The surface this binder covers is mostly a set of β-strands, rich in aromatic side chains and bordered by short turns that carry arginines. It belongs to a YXWGXW repeat-containing protein from Bryobacterales, and the sequence here may be a single domain. The binder is a 78-residue miniprotein that lays a strand alongside one of the target's and brings two helices in beside it. All structures and outcomes here are computed, and none comes from an experiment.

The target: MKRFLALGIFALTLATGVAEARGGGRAMYGPPPPPYERMMRAPSPRHVWVPGHYRWTGNRYRWVRGRWMKPPRGYMRYDPGYWAPAPRRGGYMYFEGRWR

The starting binder: DEEEAYELLLNFLIQPDVELTLEEIKELDELFKNSEARKLYHKFIEMLQNGEEVRGIIVFEENGKQKSKKFKLRKKKQ

A model of the two together, with the target as the first chain:
């Protein structure tokens, strides 16, 4: 599905199971499908779930687990970061998440 | 042309600290208006238009080698 761009999730991952054979070690293949994250109960009502994401280590995509976080002073929500394809140059871009 | 817009954007993103004029931001917005990736790029264009800094990393291949660069994009003040 060429048209599905992940906001942290690829639509290509329709089957349960492992995220193998689709990259993880090649930048131009993009990050693998995100693993399922079970959100535990928030430690308090002031916590906001910050979803996990892949980071590029220099030679592969590595999953960074989500966590509950208290927003910085003056903020209420977290907009997650996301990976987007960079067509024509065979790469991918990660736009960092931000508080707002 | 969308292909030219992608090349222009990618050339900006592989440089550190890029300042974009309002005209350049508007040009990027217009070129991606009908793109299938519009929803993803529209968000960072909105951030730039609001004077927010867009940070990230681009990973790519050059001369058969995998490379990555951190980037910062912001609106040029004026």

Each trial makes one substitution in the reference, meaning the best design so far.

Does changing arginine 55 to lysine improve binding? Arg55, on the binder's second strand, pairs backbones with the target's Glu96 and rests against it. Predicted binding stays about the same. Lysine keeps both contacts and adds a salt bridge to Glu96, but the pose shifts and the binder's Lys43 nears the like-charged target Arg98, perhaps cancelling the gain.

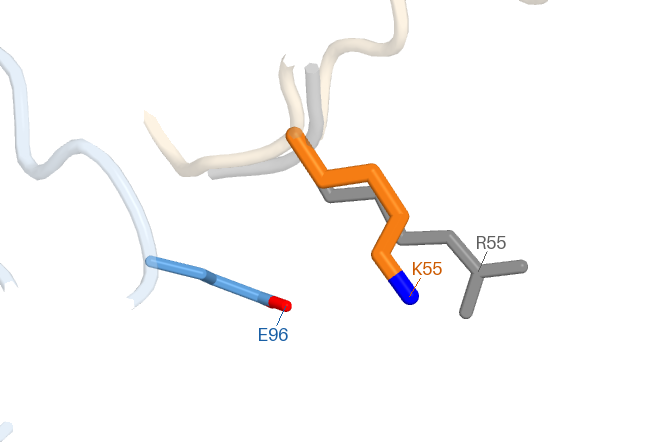
Arginine 55 to lysine beside Glu96, with the old side chain in gray, the new one in orange and the target in blue. Each close-up shows one of several predicted models, with close polar atoms joined by dashes; the discussion ignores those that don't recur across predictions.

How does leucine 10 to phenylalanine compare with the reference? Leu10, in the first helix, sits against the target's Ala86. The variant is predicted to outperform the reference, and it takes over that role. The ring keeps Ala86 and also reaches Arg89, Gly91 and Met93, so it probably fills space that leucine leaves open.

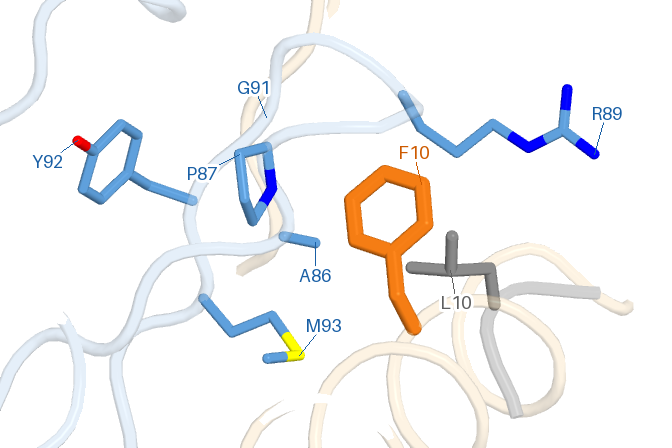
Leucine 10 to phenylalanine among the target's Ala86, Arg89, Gly91 and Met93.

Is glutamate 4 to glutamine at least as good as the reference? Glu4, early in the first helix, has no lasting contact with the target. Yes, the two are predicted to match. Glutamine makes no contact either, so the charge here seems to matter little.

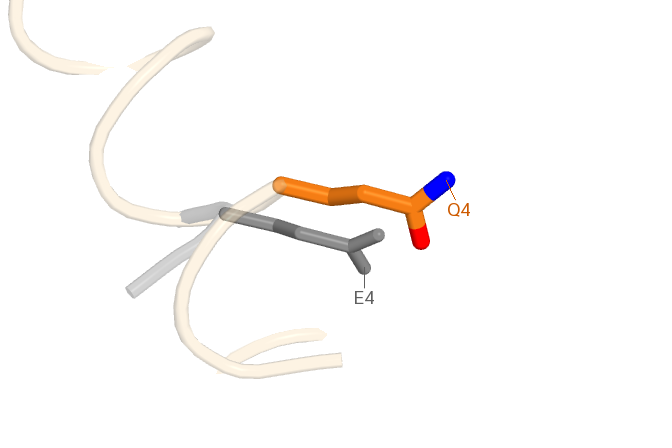
Glutamate 4 to glutamine, with no target residue close enough to draw.

Does tyrosine 6 to lysine help? In the reference, this first-helix tyrosine lies against the target's Ala84 and Met93. No, computed binding is about level. The pose shifts and lysine settles on Pro87, as do the binder's Leu9 and Leu13, apparently making up for the contacts lost.

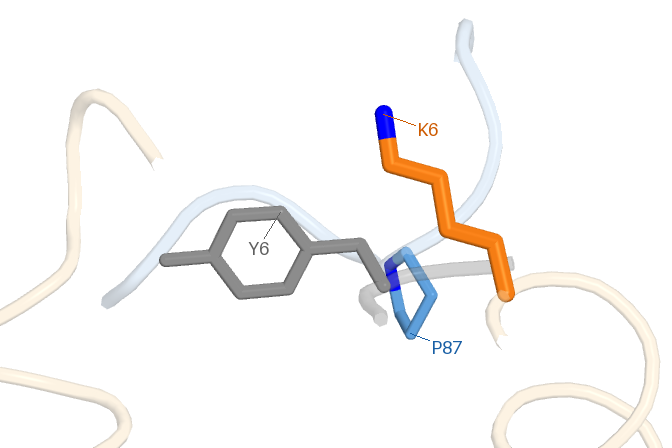
Tyrosine 6 to lysine next to the target's Pro87.

What happens on changing alanine 37 to tyrosine? Ala37 sits in a binder loop, with no regular target contact. The variant probably matches the reference. The ring reaches the target's Pro85 in a shifted pose, but an extra contact at the rim evidently need not bring a predicted gain.

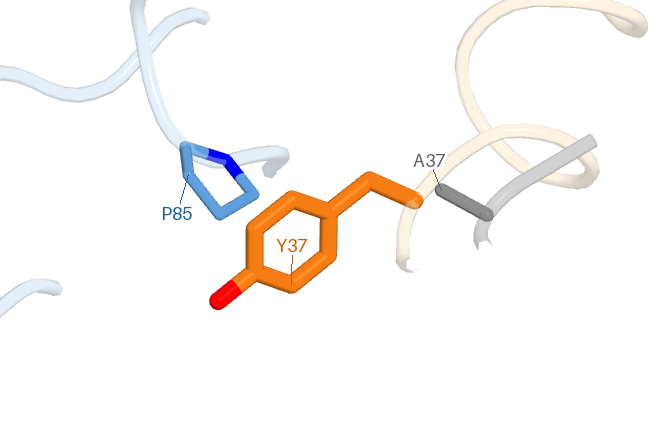
Alanine 37 to tyrosine next to the target's Pro85.

Does phenylalanine 71 to asparagine hold its own? Phe71, on the third strand, presses against the target's Phe95. No, it is predicted to fall far short, and the complex can no longer be modelled reliably. A small polar amide is a poor stand-in for ring-on-ring packing, and it may also weaken the binder's own core.

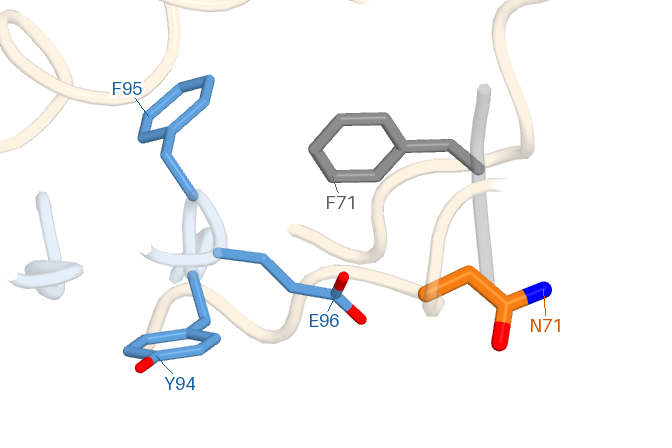
Phenylalanine 71 to asparagine near the target's Tyr94, Phe95 and Glu96.

Does valine 59 to methionine strengthen binding? Val59, on the second strand, nestles among the target's Ala27, Trp56, Trp83 and Tyr92, and pairs backbones with Tyr92. No, predicted binding is worse. Methionine keeps the aromatic contacts but loses Ala27, and as the pose shifts, the binder's Gln66 loses its hydrogen bond to target Gly25. The pocket seems to suit a short, branched side chain.

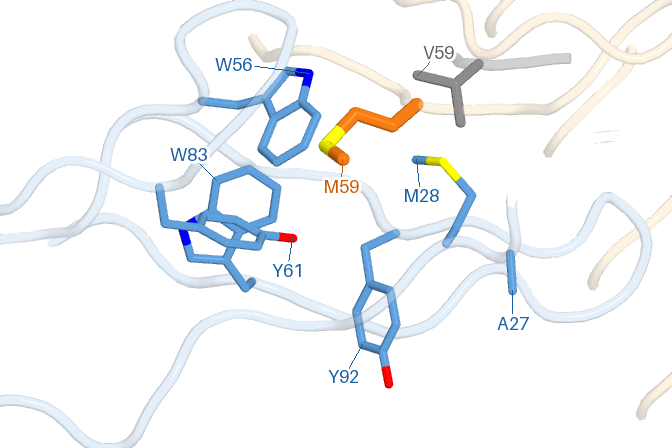
Valine 59 to methionine among the target's Ala27, Trp56, Trp83 and Tyr92.

How does glutamate 7 to tyrosine fare? Glu7, in the first helix, lies against the target's Ala86 and Arg88 and hydrogen-bonds to the Arg88 backbone. It probably underperforms the reference. Tyrosine only grazes the target's Leu12 and Pro87, and the helix now meets the target's N-terminal stretch. Losing the hydrogen bond likely removes an anchor.

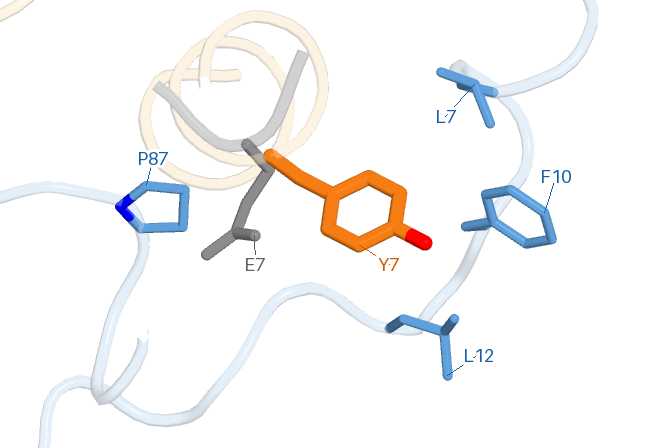
Glutamate 7 to tyrosine near the target's Leu7, Phe10, Leu12 and Pro87.

Can glycine 56 to alanine keep up with the reference? Gly56, on the second strand, just brushes the target's Tyr94 and Glu96. No, it is predicted to fall well below, with no dependable model of the complex. There may be no room for even a methyl group where the strands meet, or the backbone may need glycine's flexibility.

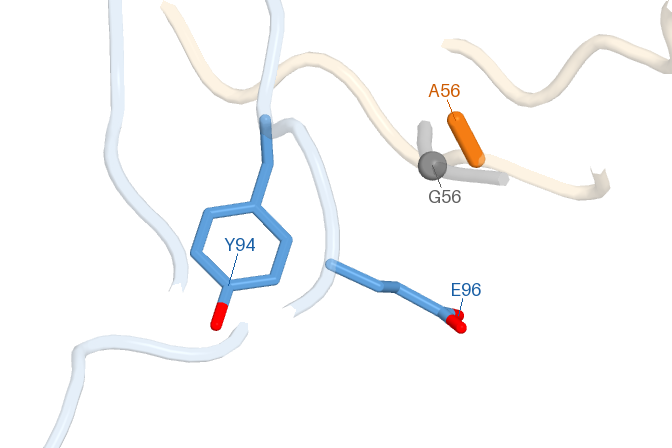
Glycine 56 to alanine beside the target's Tyr94 and Glu96.

Is binding better with tyrosine 41 to leucine? Tyr41, in the third helix, rests on the target's Tyr82. No, it is expected to stay about the same. Leucine has no steady partner, but the binder's Phe44 picks up Tyr82, which may cover the loss.

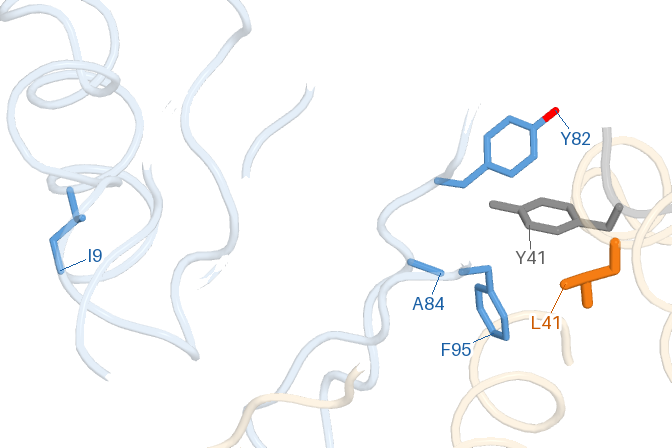
Tyrosine 41 to leucine near the target's Tyr82, Ala84 and Phe95.

Where does isoleucine 58 to aspartate stand? Ile58, in the middle of the second strand, leans on the target's Met93. It is predicted to trail the reference by a wide margin. Aspartate still touches Met93 and forms a salt bridge with Arg89, but the pose shifts, and its neighbours Ile57 and Val59 lose packing on the target's Tyr94, Ala27 and Tyr92. One ion pair apparently cannot pay for disturbing this hydrophobic stretch.

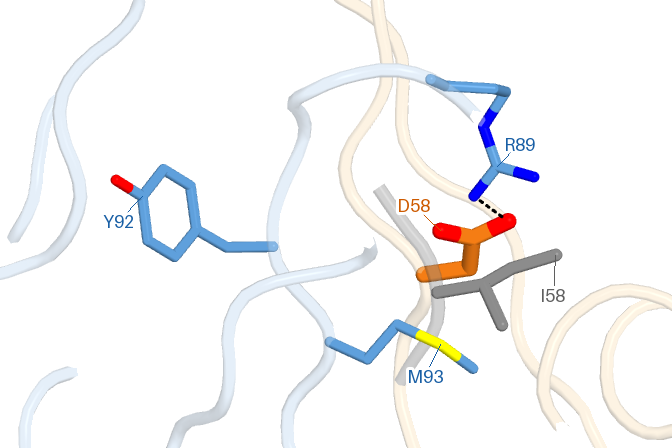
Isoleucine 58 to aspartate near the target's Arg89, Tyr92 and Met93.

Does leucine 13 to tyrosine measure up? Leu13, in the first helix, also touches the target's Met93. No, the prediction is far worse. Tyrosine finds no stable contact, and the binder shifts, breaking the salt bridge from its Glu61 to target Arg26 and the hydrogen bond from its Gln66 to target Gly25. The ring is probably too bulky for leucine's place.

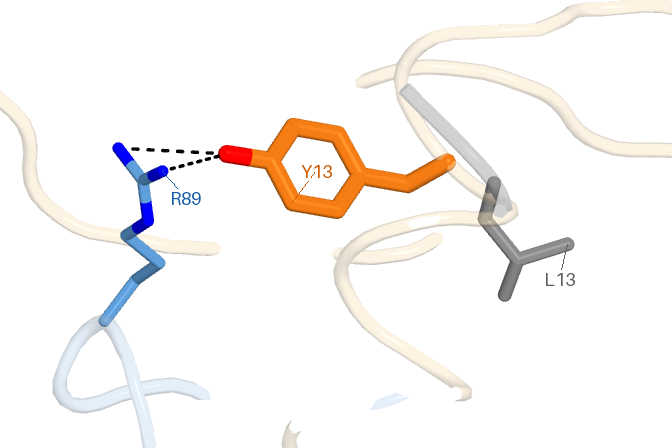
Leucine 13 to tyrosine near the target's Arg89.

Does phenylalanine 60 to glutamate tighten binding? Phe60, on the second strand, only skims the target's Ala27, Arg89, Gly90 and Gly91. No, modelled binding weakens. Glutamate gains a salt bridge to Arg89, yet the pose moves and the binder's Ile57 and Val59 again lose packing. The ring may support the strand more than its light contacts suggest.

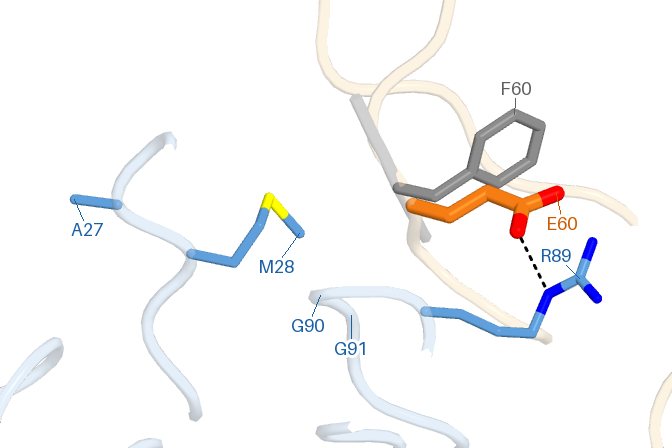
Phenylalanine 60 to glutamate near the target's Ala27, Arg89, Gly90 and Gly91.

How does phenylalanine 12 to tyrosine affect the design? Phe12, in the first helix, makes no consistent contact with the target. The variant is predicted to beat the reference and replaces it, carrying Phe10 along. Tyrosine makes no steady contact either. The binder's Glu3 now rests on the target's Pro87, but the contacts do not really explain the gain.

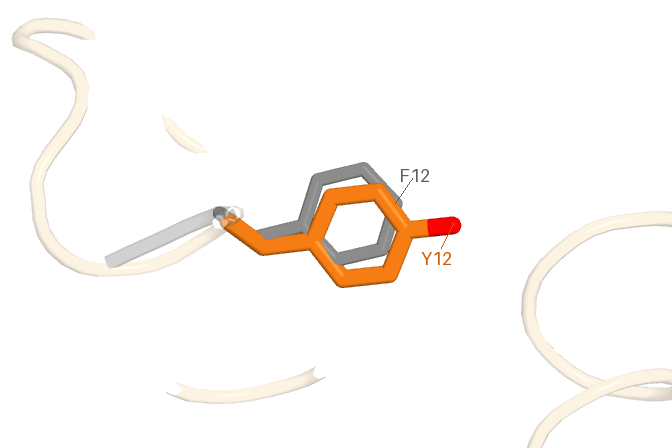
Phenylalanine 12 to tyrosine, with no target residue close enough to draw.

Does leucine 40 to lysine clear the bar set by this reference? Leu40, in the third helix, lies on the target's Tyr82. Yes, it is predicted to draw level, so the reference stays. Lysine keeps the contact, presumably using its hydrocarbon stem much as leucine uses its side chain.

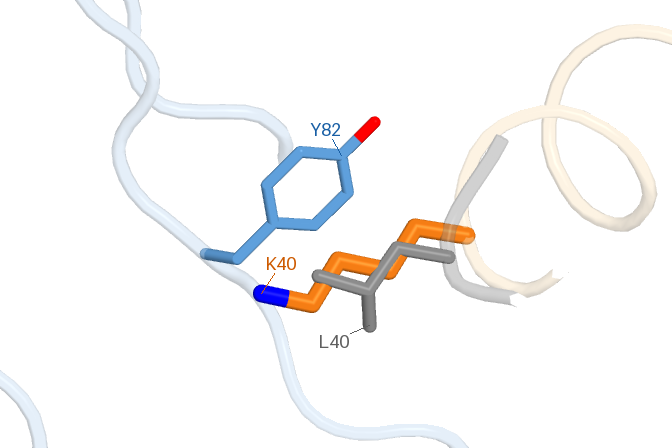
Leucine 40 to lysine against the target's Tyr82.

Does phenylalanine 60 to aspartate improve binding? The ring is still in light contact with the target's Ala27 and Arg89 to Gly91. No, the computed result is much worse, and no trustworthy binding arrangement emerges. Both acids remove a hydrophobic ring, and aspartate may cost more because it is shorter and poorly suited to strands.

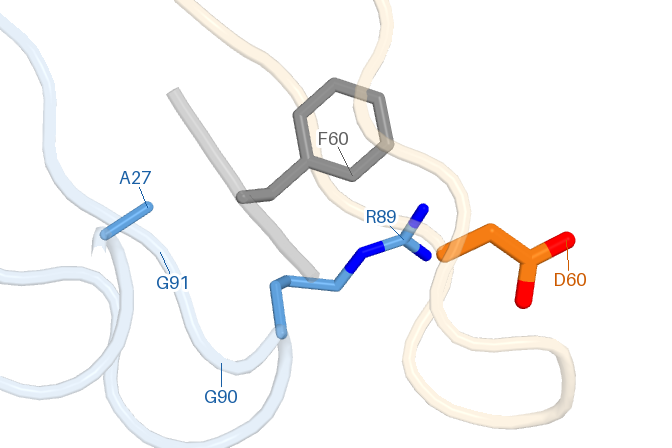
Phenylalanine 60 to aspartate near the target's Ala27, Arg89, Gly90 and Gly91.

How does arginine 55 to glutamine compare? Arg55 still pairs backbones with the target's Glu96 and lies against it. The variant is predicted to do far worse than the reference. Glutamine keeps the backbone bond but loses the packing, while the binder's Tyr6 trades the target's Ala84 and Met93 for Pro87. Since lysine was tolerated earlier, a long, positive side chain seems to matter beside this glutamate.

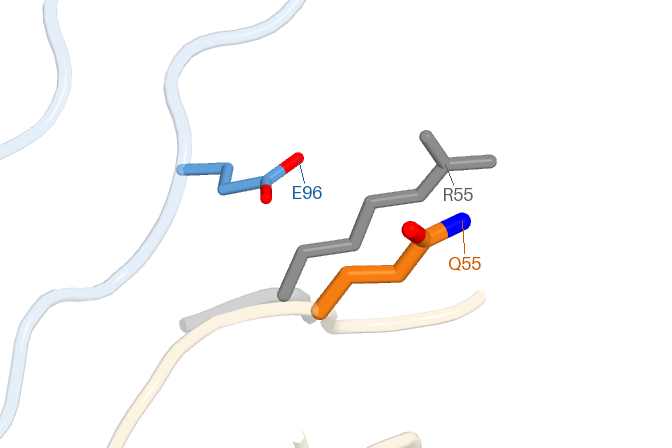
Arginine 55 to glutamine beside the target's Glu96.

Is serine 68 to threonine a match for the reference? Ser68, on the third strand, lies at the edge of contact with the target's Trp56. No, it is predicted to fall a long way short. Threonine gains a hydrogen bond to Trp56, while the binder's Glu3 leaves Pro87 and its Tyr6 leaves Ala84 and Met93. The added methyl may crowd the site, though the contacts leave so large a drop unexplained.

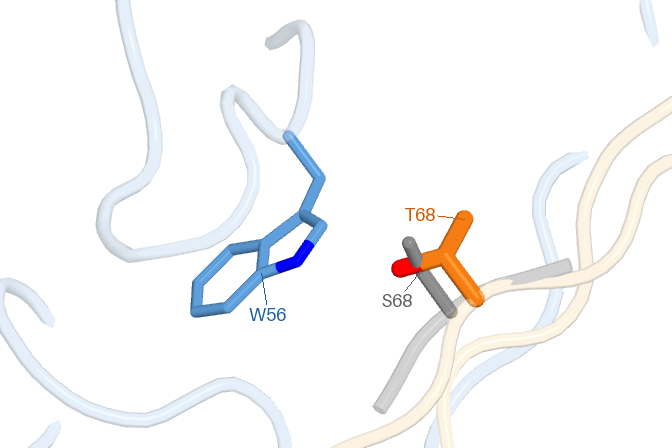
Serine 68 to threonine beside the target's Trp56.

The best design carries two substitutions, leucine 10 to phenylalanine and phenylalanine 12 to tyrosine. It is predicted to bind far better than the starting binder, and its interface is modelled with confidence.

Its sequence: DEEEAYELLFNYLIQPDVELTLEEIKELDELFKNSEARKLYHKFIEMLQNGEEVRGIIVFEENGKQKSKKFKLRKKKQ

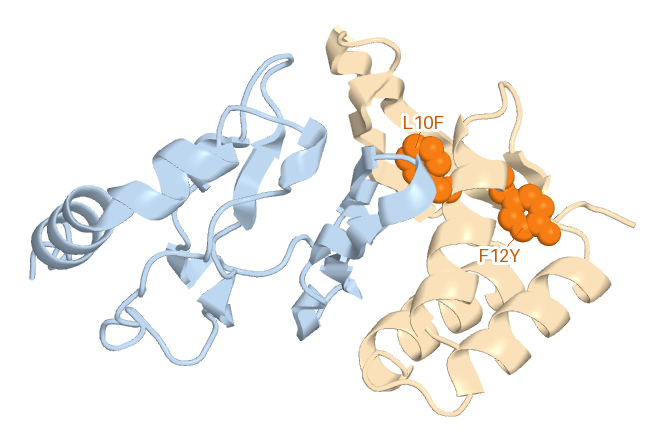
The final complex, with the target in pale blue, the binder in pale orange and the two changed side chains as orange spheres.

For this target, the predictions favor a binder strand whose residues 55, 57 and 59 pair with the backbone of the target's Glu96, Tyr94 and Tyr92. That strand does best with a long positive side chain at 55, glycine at 56, hydrophobic residues at 58 and 60, and a compact valine at 59 in the aromatic pocket. Alongside it, the binder's Phe71 covers the target's Phe95, and position 68 prefers serine to threonine.

In the binder's first helix, the predictions favor phenylalanine at 10 and leucine at 13 around the target's Met93, glutamate at 7 to hold the Arg88 backbone, and tyrosine at 12 for reasons that remain unclear. Binder positions 4, 6, 37, 40 and 41 each tolerate the one substitution tried. The changes to avoid are added bulk at 13, 56, 59 or 68, a small polar residue at 71, and acids at 58 or 60, where a salt bridge to the target's Arg89 does not appear to repay the lost packing.